# Side-chain substitutions in a minibinder against MinC

The site on MinC, a septum site-determining protein from Gammaproteobacteria, posed a mixed chemical problem. Nonpolar side chains lay beside charged ones and beside loops with exposed backbone, so a binder had to cover greasy surface while satisfying polar groups.

Target sequence: ADLLDQDPVFQLKGSMLAVTILELAHNDLARLERQLADKVAQAPNFFRVTPLVMALDKLPEGEGRLDLPALLEVCRRHGLRTLAIRAGREEDIAAAQALDLPVLPPSGARERPLDIKDSAPRKPAEEPSPSAGEARP

Starting 86-residue binder: GLRVRIEIHPIPSRGLVILFYIVQLENGETVEFGFMGPIELIPEEYYEEEYGVVEIEVTLEELKEIIKELAKNEPEKAEYMIKQLQ

Backbone model:
Amino acid sequence: ADLLDQDPVFQLKGSMLAVTILELAHNDLARLERQLADKVAQAPNFFRVTPLVMALDKLPEGEGRLDLPALLEVCRRHGLRTLAIRAGREEDIAAAQALDLPVLPPSGARERPLDIKDSAPRKPAEEPSPSAGEARP
Amino acid sequence: GLRVRIEIHPIPSRGLVILFYIVQLENGETVEFGFMGPIELIPEEYYEEEYGVVEIEVTLEELKEIIKELAKNEPEKAEYMIKQLQ
């Protein structure tokens, strides 16, 4: 029994996985559900097994209050499991936190462009080393 | 070449990092690809929930190779993403 405890049953490996980004343009759950069903049907192997980032940061002003739980339930019914919320409005951030979901800052929130002429050639799969709030030239 | 903006989102509470590859196509359209991986891919000093940005310029062929490498364990998803580049 003690020797079996030293025999590993598993191995941990890191890998990258695709995620789907759903960029919400309108607060209209009925239209969303119809359009989402059509999109998933076009590529079911991609969408139904891929975690989702729900992007709320491009929703225009004047679309009313967003019912985040209802939105996520529409996605779940079509096989899309939400990993994180991208949001900048306080009400959306609070709604995501209430659902115990990570919140990502809006796209384009930091403006630190890398000068393309100064970029060193890198492997295509390069990951930025100092990525916490800074980009390296 | 194609201009690509890479947005880096650490989620240390989940042990994850999310990458958004935002590609500006020659026709003016923008295509975005998402990837997630273990947070150990970035240095530990950057595990705070801050937002990172890198911008690069690559050829279309180089971008296809980036997608193939990032999704190397999911070749059908890589193919789908590459088709979005036309």

All structures and outcomes here came from computational prediction, and none was measured in a laboratory. Each step made substitutions in the running best and was compared with it.

## Step 1: E32D/F35V/V54L

Binder Glu32 lay against target Ile21 and formed a salt bridge with Arg86, near the like-charged Glu23. Binder Phe35 grazed target residues 16–19, and Val54 had no steady contact. Predicted binding was weaker. In a shifted pose, Val35 met target Met16 and Leu17, and Leu54 met Ala120. Asp32, probably too short, kept only the unfavorable proximity to Glu23.

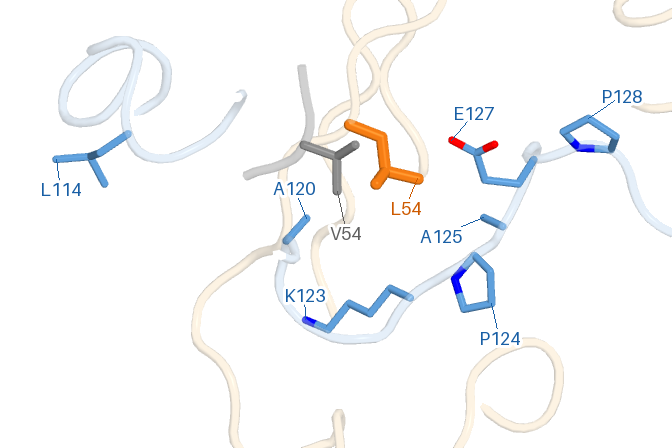
V54L near target Ala120 and Pro124, with the old side chain gray, the new one orange and target residues blue. The close-ups each come from a single predicted structure, whose polar contacts are dashed; the description keeps to bonds found in a majority of the models.

## Step 2: F20Y/E32Y

Binder Phe20 rested on target Ile21, Val53, Arg86 and Leu104, while Glu32 paired with Arg86. The variant was predicted to bind more weakly. The pose moved, Tyr20 kept only Ile21, and Tyr32 made no steady contact. A hydroxyl may suit this largely nonpolar patch poorly, though the lost salt bridge could also account for the decline.

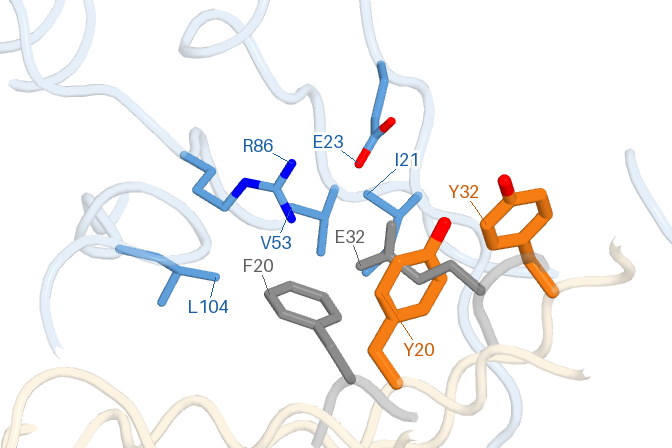
F20Y/E32Y with target Ile21, Glu23, Val53, Arg86 and Leu104.

## Step 3: R5H/E76R

Binder Arg5 hydrogen-bonded to the backbone of target Arg110; Glu76 had no stable partner. Predicted binding weakened. Arg76 only brushed target Asn45, and His5 made no lasting contact, perhaps for lack of reach. As the pose shifted, binder Glu7 also lost its bond to target Gly108.

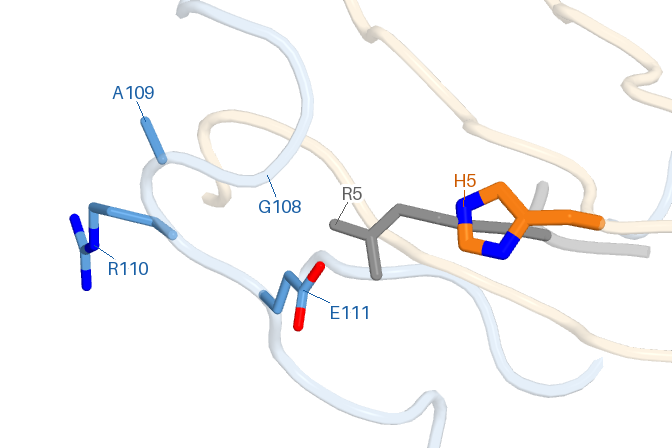
R5H beside target residues Gly108 to Glu111.

## Step 4: Q24T/A71V

Neither binder Gln24 nor Ala71 touched the target consistently. This design was predicted to bind more tightly and became the running best. Thr24 stayed out of contact, but Val71 packed against target Leu17 and Ala18. In the adjusted pose, binder Phe35 settled on target Met16, and Leu70 formed a backbone hydrogen bond with it. Valine's extra methyl groups plausibly filled a nonpolar gap, although that substitution was not tested alone.

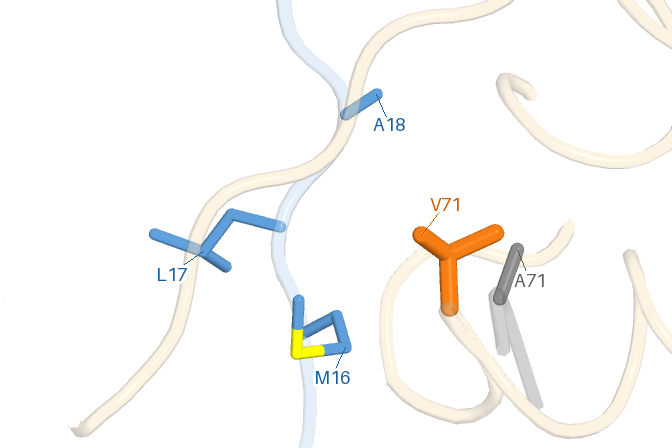
A71V with target Met16, Leu17 and Ala18.

## Step 5: I18V/G34Y/G52Y

Binder Ile18 contacted target Leu83 and Leu104, Gly34 shared a backbone hydrogen bond with Val19, and Gly52 skimmed Leu114. Predicted binding was far weaker, and the model could not place the binder reliably. A ring replacing Gly34 might have obstructed the close approach of the backbones, but the other substitutions could have contributed.

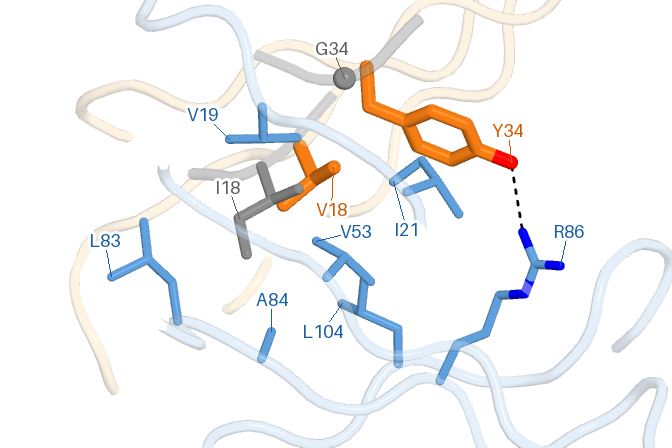
G34Y and I18V with target Val19, Ile21, Leu83 and Leu104.

## Step 6: R14M/Y51Q/Y80D

Binder Arg14 bonded to the backbone of target Asp100 and lay on Pro102. Binder Tyr51 covered target Pro105 and Arg110 and bonded to Gly108, while Tyr80 touched Ala43, Phe46 and Phe47. Predicted binding was essentially unchanged, and the running best stayed.

Met14 kept only Pro102, and Asp80 only Phe46. In a shifted pose, Gln51 hydrogen-bonded to the backbone of target Pro106, Ala109 and Arg110, and binder Glu49 gained a salt bridge with Arg110. These gains may have offset the losses.

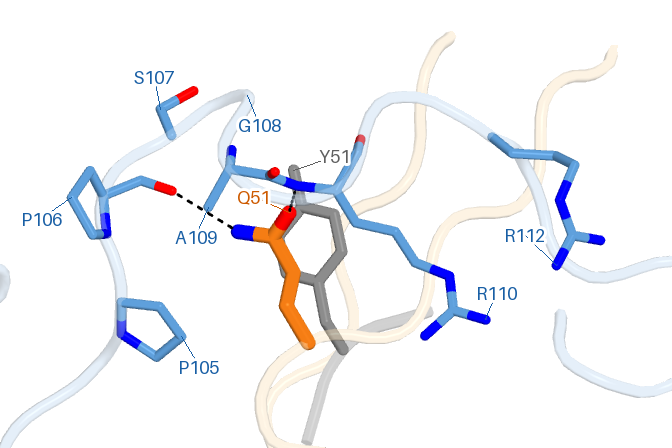
Y51Q along the target loop from Pro105 to Arg112.

## Step 7: G15N/M36S/G52N

Binder Met36 made a backbone hydrogen bond with target Leu17 and packed against Leu17, Val19, Pro51 and Leu83. Binder Gly15 had no steady contact, and Gly52 grazed target Leu114. Predicted binding was stronger, and all three substitutions were carried forward.

Ser36 kept only the backbone bond, and neither asparagine added a contact. Elsewhere, binder Leu16 reached target Leu83 and Val54 reached Ala120, while Ile11 left Leu104. The contacts did not clearly explain the gain.

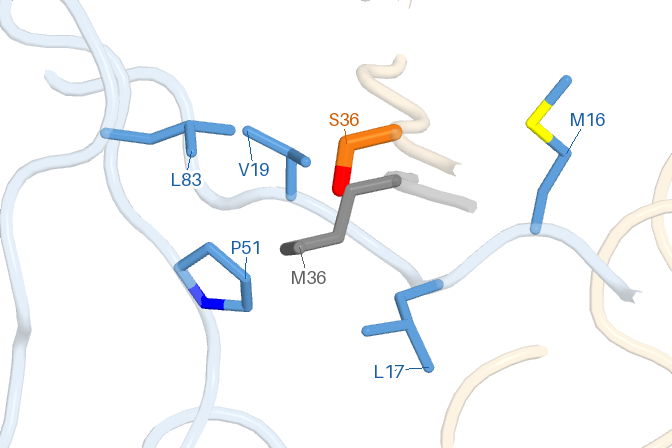
M36S with target Leu17, Val19, Pro51 and Leu83.

## Step 8: L19A/E32M/E57I

Binder Leu19 touched target Met16, Glu32 paired with Arg86, and Glu57 had no regular partner. The variant was predicted to bind much more weakly. Ala19 lost Met16, and Ile57 added nothing. Met32 kept Ile21 but could not form a salt bridge, and binder Phe20 also left Arg86. Losses in both nonpolar packing and charge pairing probably contributed.

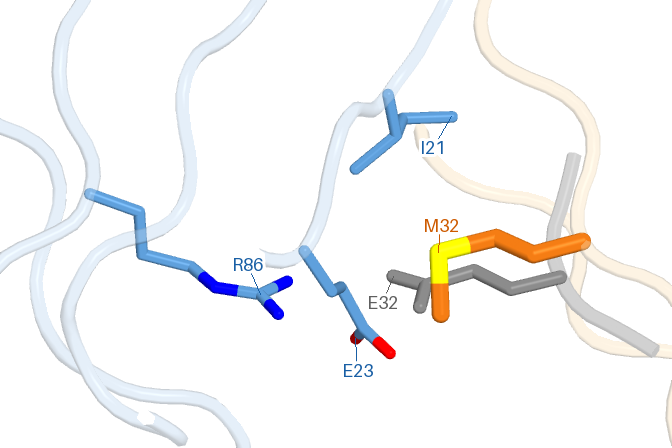
E32M with target Ile21, Glu23 and Arg86.

## Step 9: H9W/E32I/I56Y

Binder His9 sat on target Leu104 and Pro105, Glu32 bridged to Arg86, and Ile56 brushed Ala120. Predicted binding became much weaker. The pose shifted, with Ile32 touching only target Ile21 and Tyr56 making no steady contact. Trp9 spread onto target Arg86 and Ser107, while binder Phe20 lost Arg86 and Leu104. The large indole may have displaced Phe20, compounding the loss of the salt bridge.

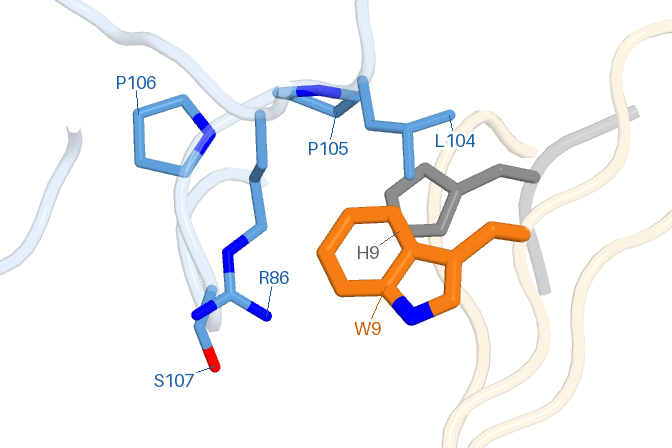
H9W with target Arg86, Leu104, Pro105 and Ser107.

## Step 10: I6V/I56K/E62Q

Binder Ile6 and Glu62 had no consistent target contact, and Ile56 only skimmed target Ala120. Predicted binding stayed about level, so the running best was retained. None of the new residues engaged the target, which likely explained the tolerance, although binder Val54 slipped off Ala120.

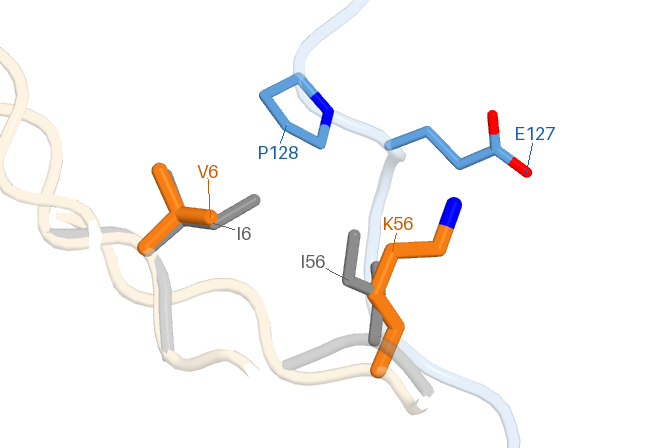
I56K and I6V with target Glu127 and Pro128, the old binder superimposed on the new pose.

## Step 11: R14N/Y46M

In the running best, binder Arg14 held target Asp100 by a salt bridge and a backbone hydrogen bond, and lay on Pro102. Binder Tyr46 touched target Pro121. The pair gave weaker predicted binding. Short, neutral Asn14 hardly reached Pro102, and Met46 lost Pro121. Either loss might have mattered, since methionine at position 14 had been tolerated alongside possibly compensating substitutions.

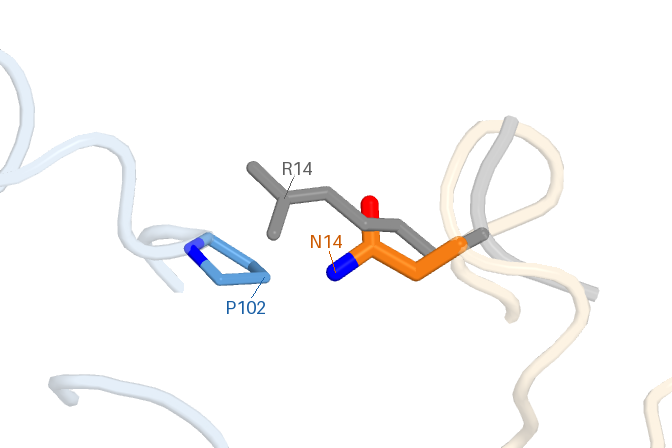
R14N near target Pro102, with the old binder superimposed on the new pose.

## Step 12: E32K/S36W

Binder Glu32 paired with target Arg86, and Ser36 made a backbone bond with Leu17. This variant was predicted to bind more weakly. In a shifted pose, Trp36 kept that bond, covered target Leu17, Val19, Pro51 and Leu83, and bonded to the Ala18 backbone. Lys32 formed a salt bridge with target Glu23 instead, and binder Phe20 lost Arg86. The added contacts apparently did not make up for the disruption around Arg86.

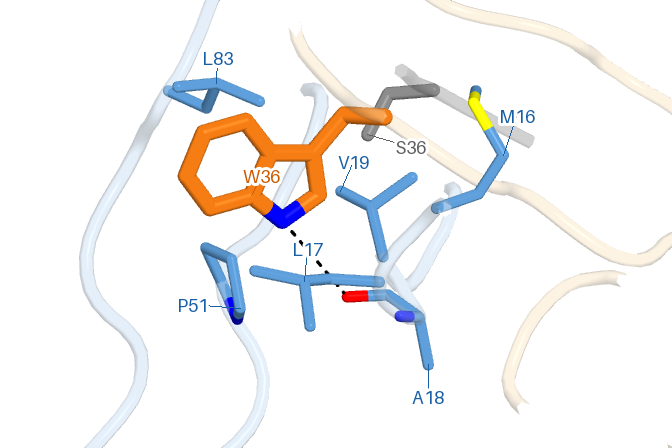
S36W with target Leu17, Ala18, Val19, Pro51 and Leu83.

## Step 13: F20L/E50S/Y80M

Binder Phe20 spanned target Ile21, Val53, Arg86 and Leu104, Tyr80 rested on Ala43 and Phe46, and Glu50 had no steady partner. Predicted binding was far weaker. The pose moved, leaving Leu20 on Ile21 alone, Met80 on Phe46 alone and Ser50 out of contact. Because a design with Asp80 had held level, the loss of Phe20's broad ring seemed the likelier cause.

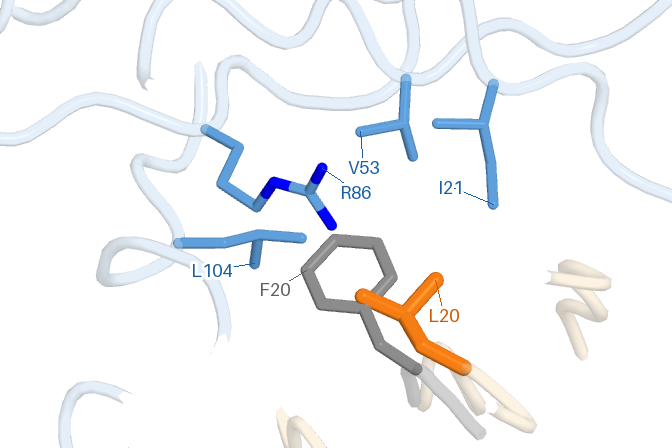
F20L with target Ile21, Val53, Arg86 and Leu104.

## Step 14: G34Y/Y46E/N73S

Binder Gly34 paired with the backbone of target Val19, Tyr46 touched Pro121, and Asn73 hydrogen-bonded to Ser15. The design was predicted to bind far more weakly, and no dependable pose emerged. Both designs carrying G34Y had this outcome, suggesting little room for a ring there, though neither isolated the substitution.

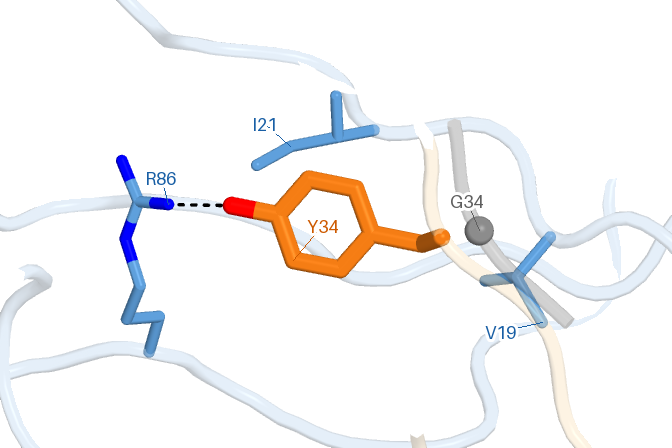
G34Y with target Val19, Ile21 and Arg86.

## Step 15: R14K/I18H/P38F

Binder Arg14 engaged target Asp100 and Pro102, Ile18 lay against Val53, Leu83 and Leu104, and Pro38 grazed Ser15. Much weaker binding was predicted. Lys14 kept Pro102 but lost Asp100 despite its positive charge, and Phe38 made no steady contact. His18 lost Val53, and its polar ring was probably a poor match for the remaining leucines.

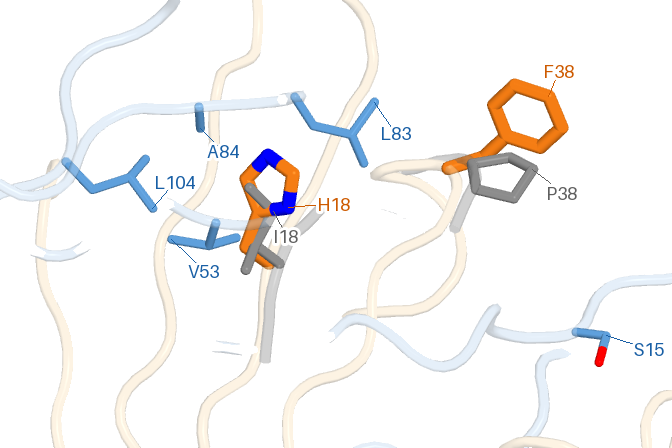
I18H and P38F with target Ser15, Val53, Leu83 and Leu104.

## Step 16: E49D/V71A

Binder Glu49 formed a salt bridge with target Arg110, and Val71 packed against Met16, Leu17 and Ala18. With both shortened, predicted binding was much weaker. Neither new residue held a contact, and binder Leu70 lost its backbone bond to Met16. This supported a role for Val71 in step 4, although the lost salt bridge may have shared responsibility.

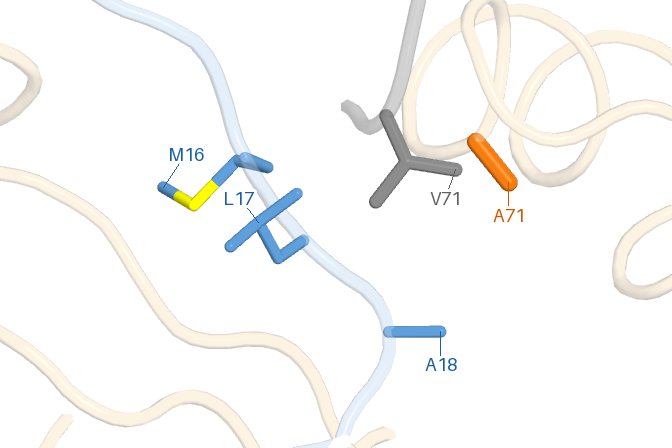
V71A with target Met16, Leu17 and Ala18.

## Step 17: R14F/P38M

Binder Arg14 was bonded to target Asp100 and lay on Pro102, while Pro38 brushed Ser15. The variant was predicted to bind far more weakly. In a shifted pose, Phe14 retained only Pro102 and Met38 had no stable partner. The loss of Asp100 may have contributed, but both designs replacing Pro38 declined sharply, so proline may also have supported the binder's shape.

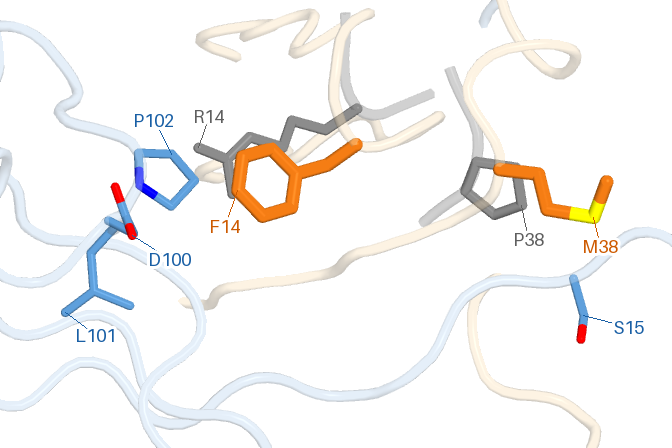
R14F/P38M with target Ser15, Asp100 and Pro102.

## Step 18: G37L/L70I

Binder Gly37 skimmed target Met16, and Leu70 shared a backbone hydrogen bond with it. Predicted binding was weaker. Both new side chains touched Met16, but the backbone bond disappeared and the pose shifted. Binder Leu41 left Met16, while Glu7 and Tyr51 lost bonds to target Ser107 and Gly108, respectively. Crowding around Met16 was a plausible cause.

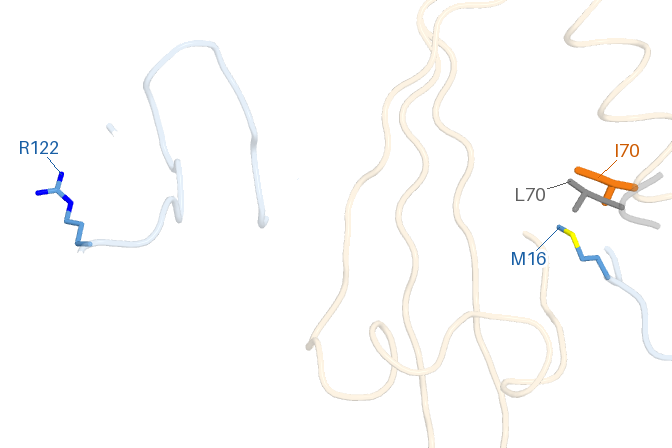
L70I with target Met16 and Arg122.

## Step 19: E32K/P43R

Binder Glu32 touched target Ile21 and paired with Arg86; Pro43 had no steady contact. This design was predicted to bind more weakly. Arg43 stayed out of contact, and Lys32 again paired with target Glu23 while binder Phe20 lost Arg86. The repeated pattern suggested that Arg86 was the more valuable charge partner.

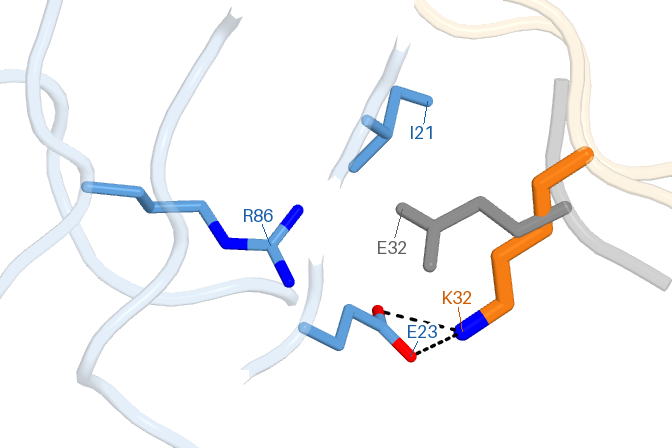
E32K with target Ile21, Glu23 and Arg86.

## The best design

The best design came from step 7 and carried G15N/Q24T/M36S/G52N/A71V. It was predicted to bind much more tightly than the starting binder, with a confidently modelled interface.

Final sequence: GLRVRIEIHPIPSRNLVILFYIVTLENGETVEFGFSGPIELIPEEYYEEEYNVVEIEVTLEELKEIIKELVKNEPEKAEYMIKQLQ

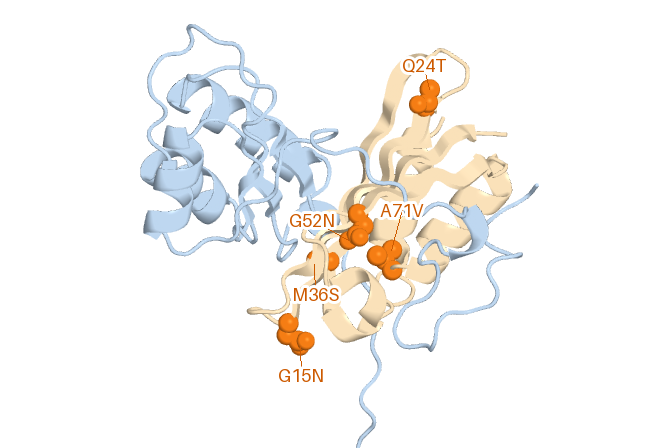
The final complex, with the target pale blue, the binder pale orange and side chains differing from the start as orange spheres.

## What the predictions favored

Because substitutions came in groups, preferences at single positions remained inferences. The predictions favored backbone pairing of binder Gly34, Ser36 and Leu70 with target Val19, Leu17 and Met16, respectively. Glycine appeared to suit position 34, and position 36 needed no large side chain. Nonpolar binder residues carried the packing: Val71 on target residues 16–18, Ile18 on Val53, Leu83 and Leu104, and Phe20 on Ile21, Val53, Arg86 and Leu104.

Among the charges, binder Glu32 opposite target Arg86 had the most consistent support, since every design replacing it was predicted to bind more weakly. Long side chains also appeared useful at binder Arg14, facing target Asp100, and Glu49, facing Arg110. The target loop at Ser107–Arg110 accepted hydrogen bonds from binder Glu7 and either tyrosine or glutamine at position 51.

The predictions argued against shortening, neutralizing or reversing the charge of binder Glu32, placing a bulky ring at 34, and using smaller or more polar residues at 18 and 20. They also suggested caution in replacing binder Pro38 or crowding target Met16. Added contacts did not reliably strengthen predicted binding when established ones were lost.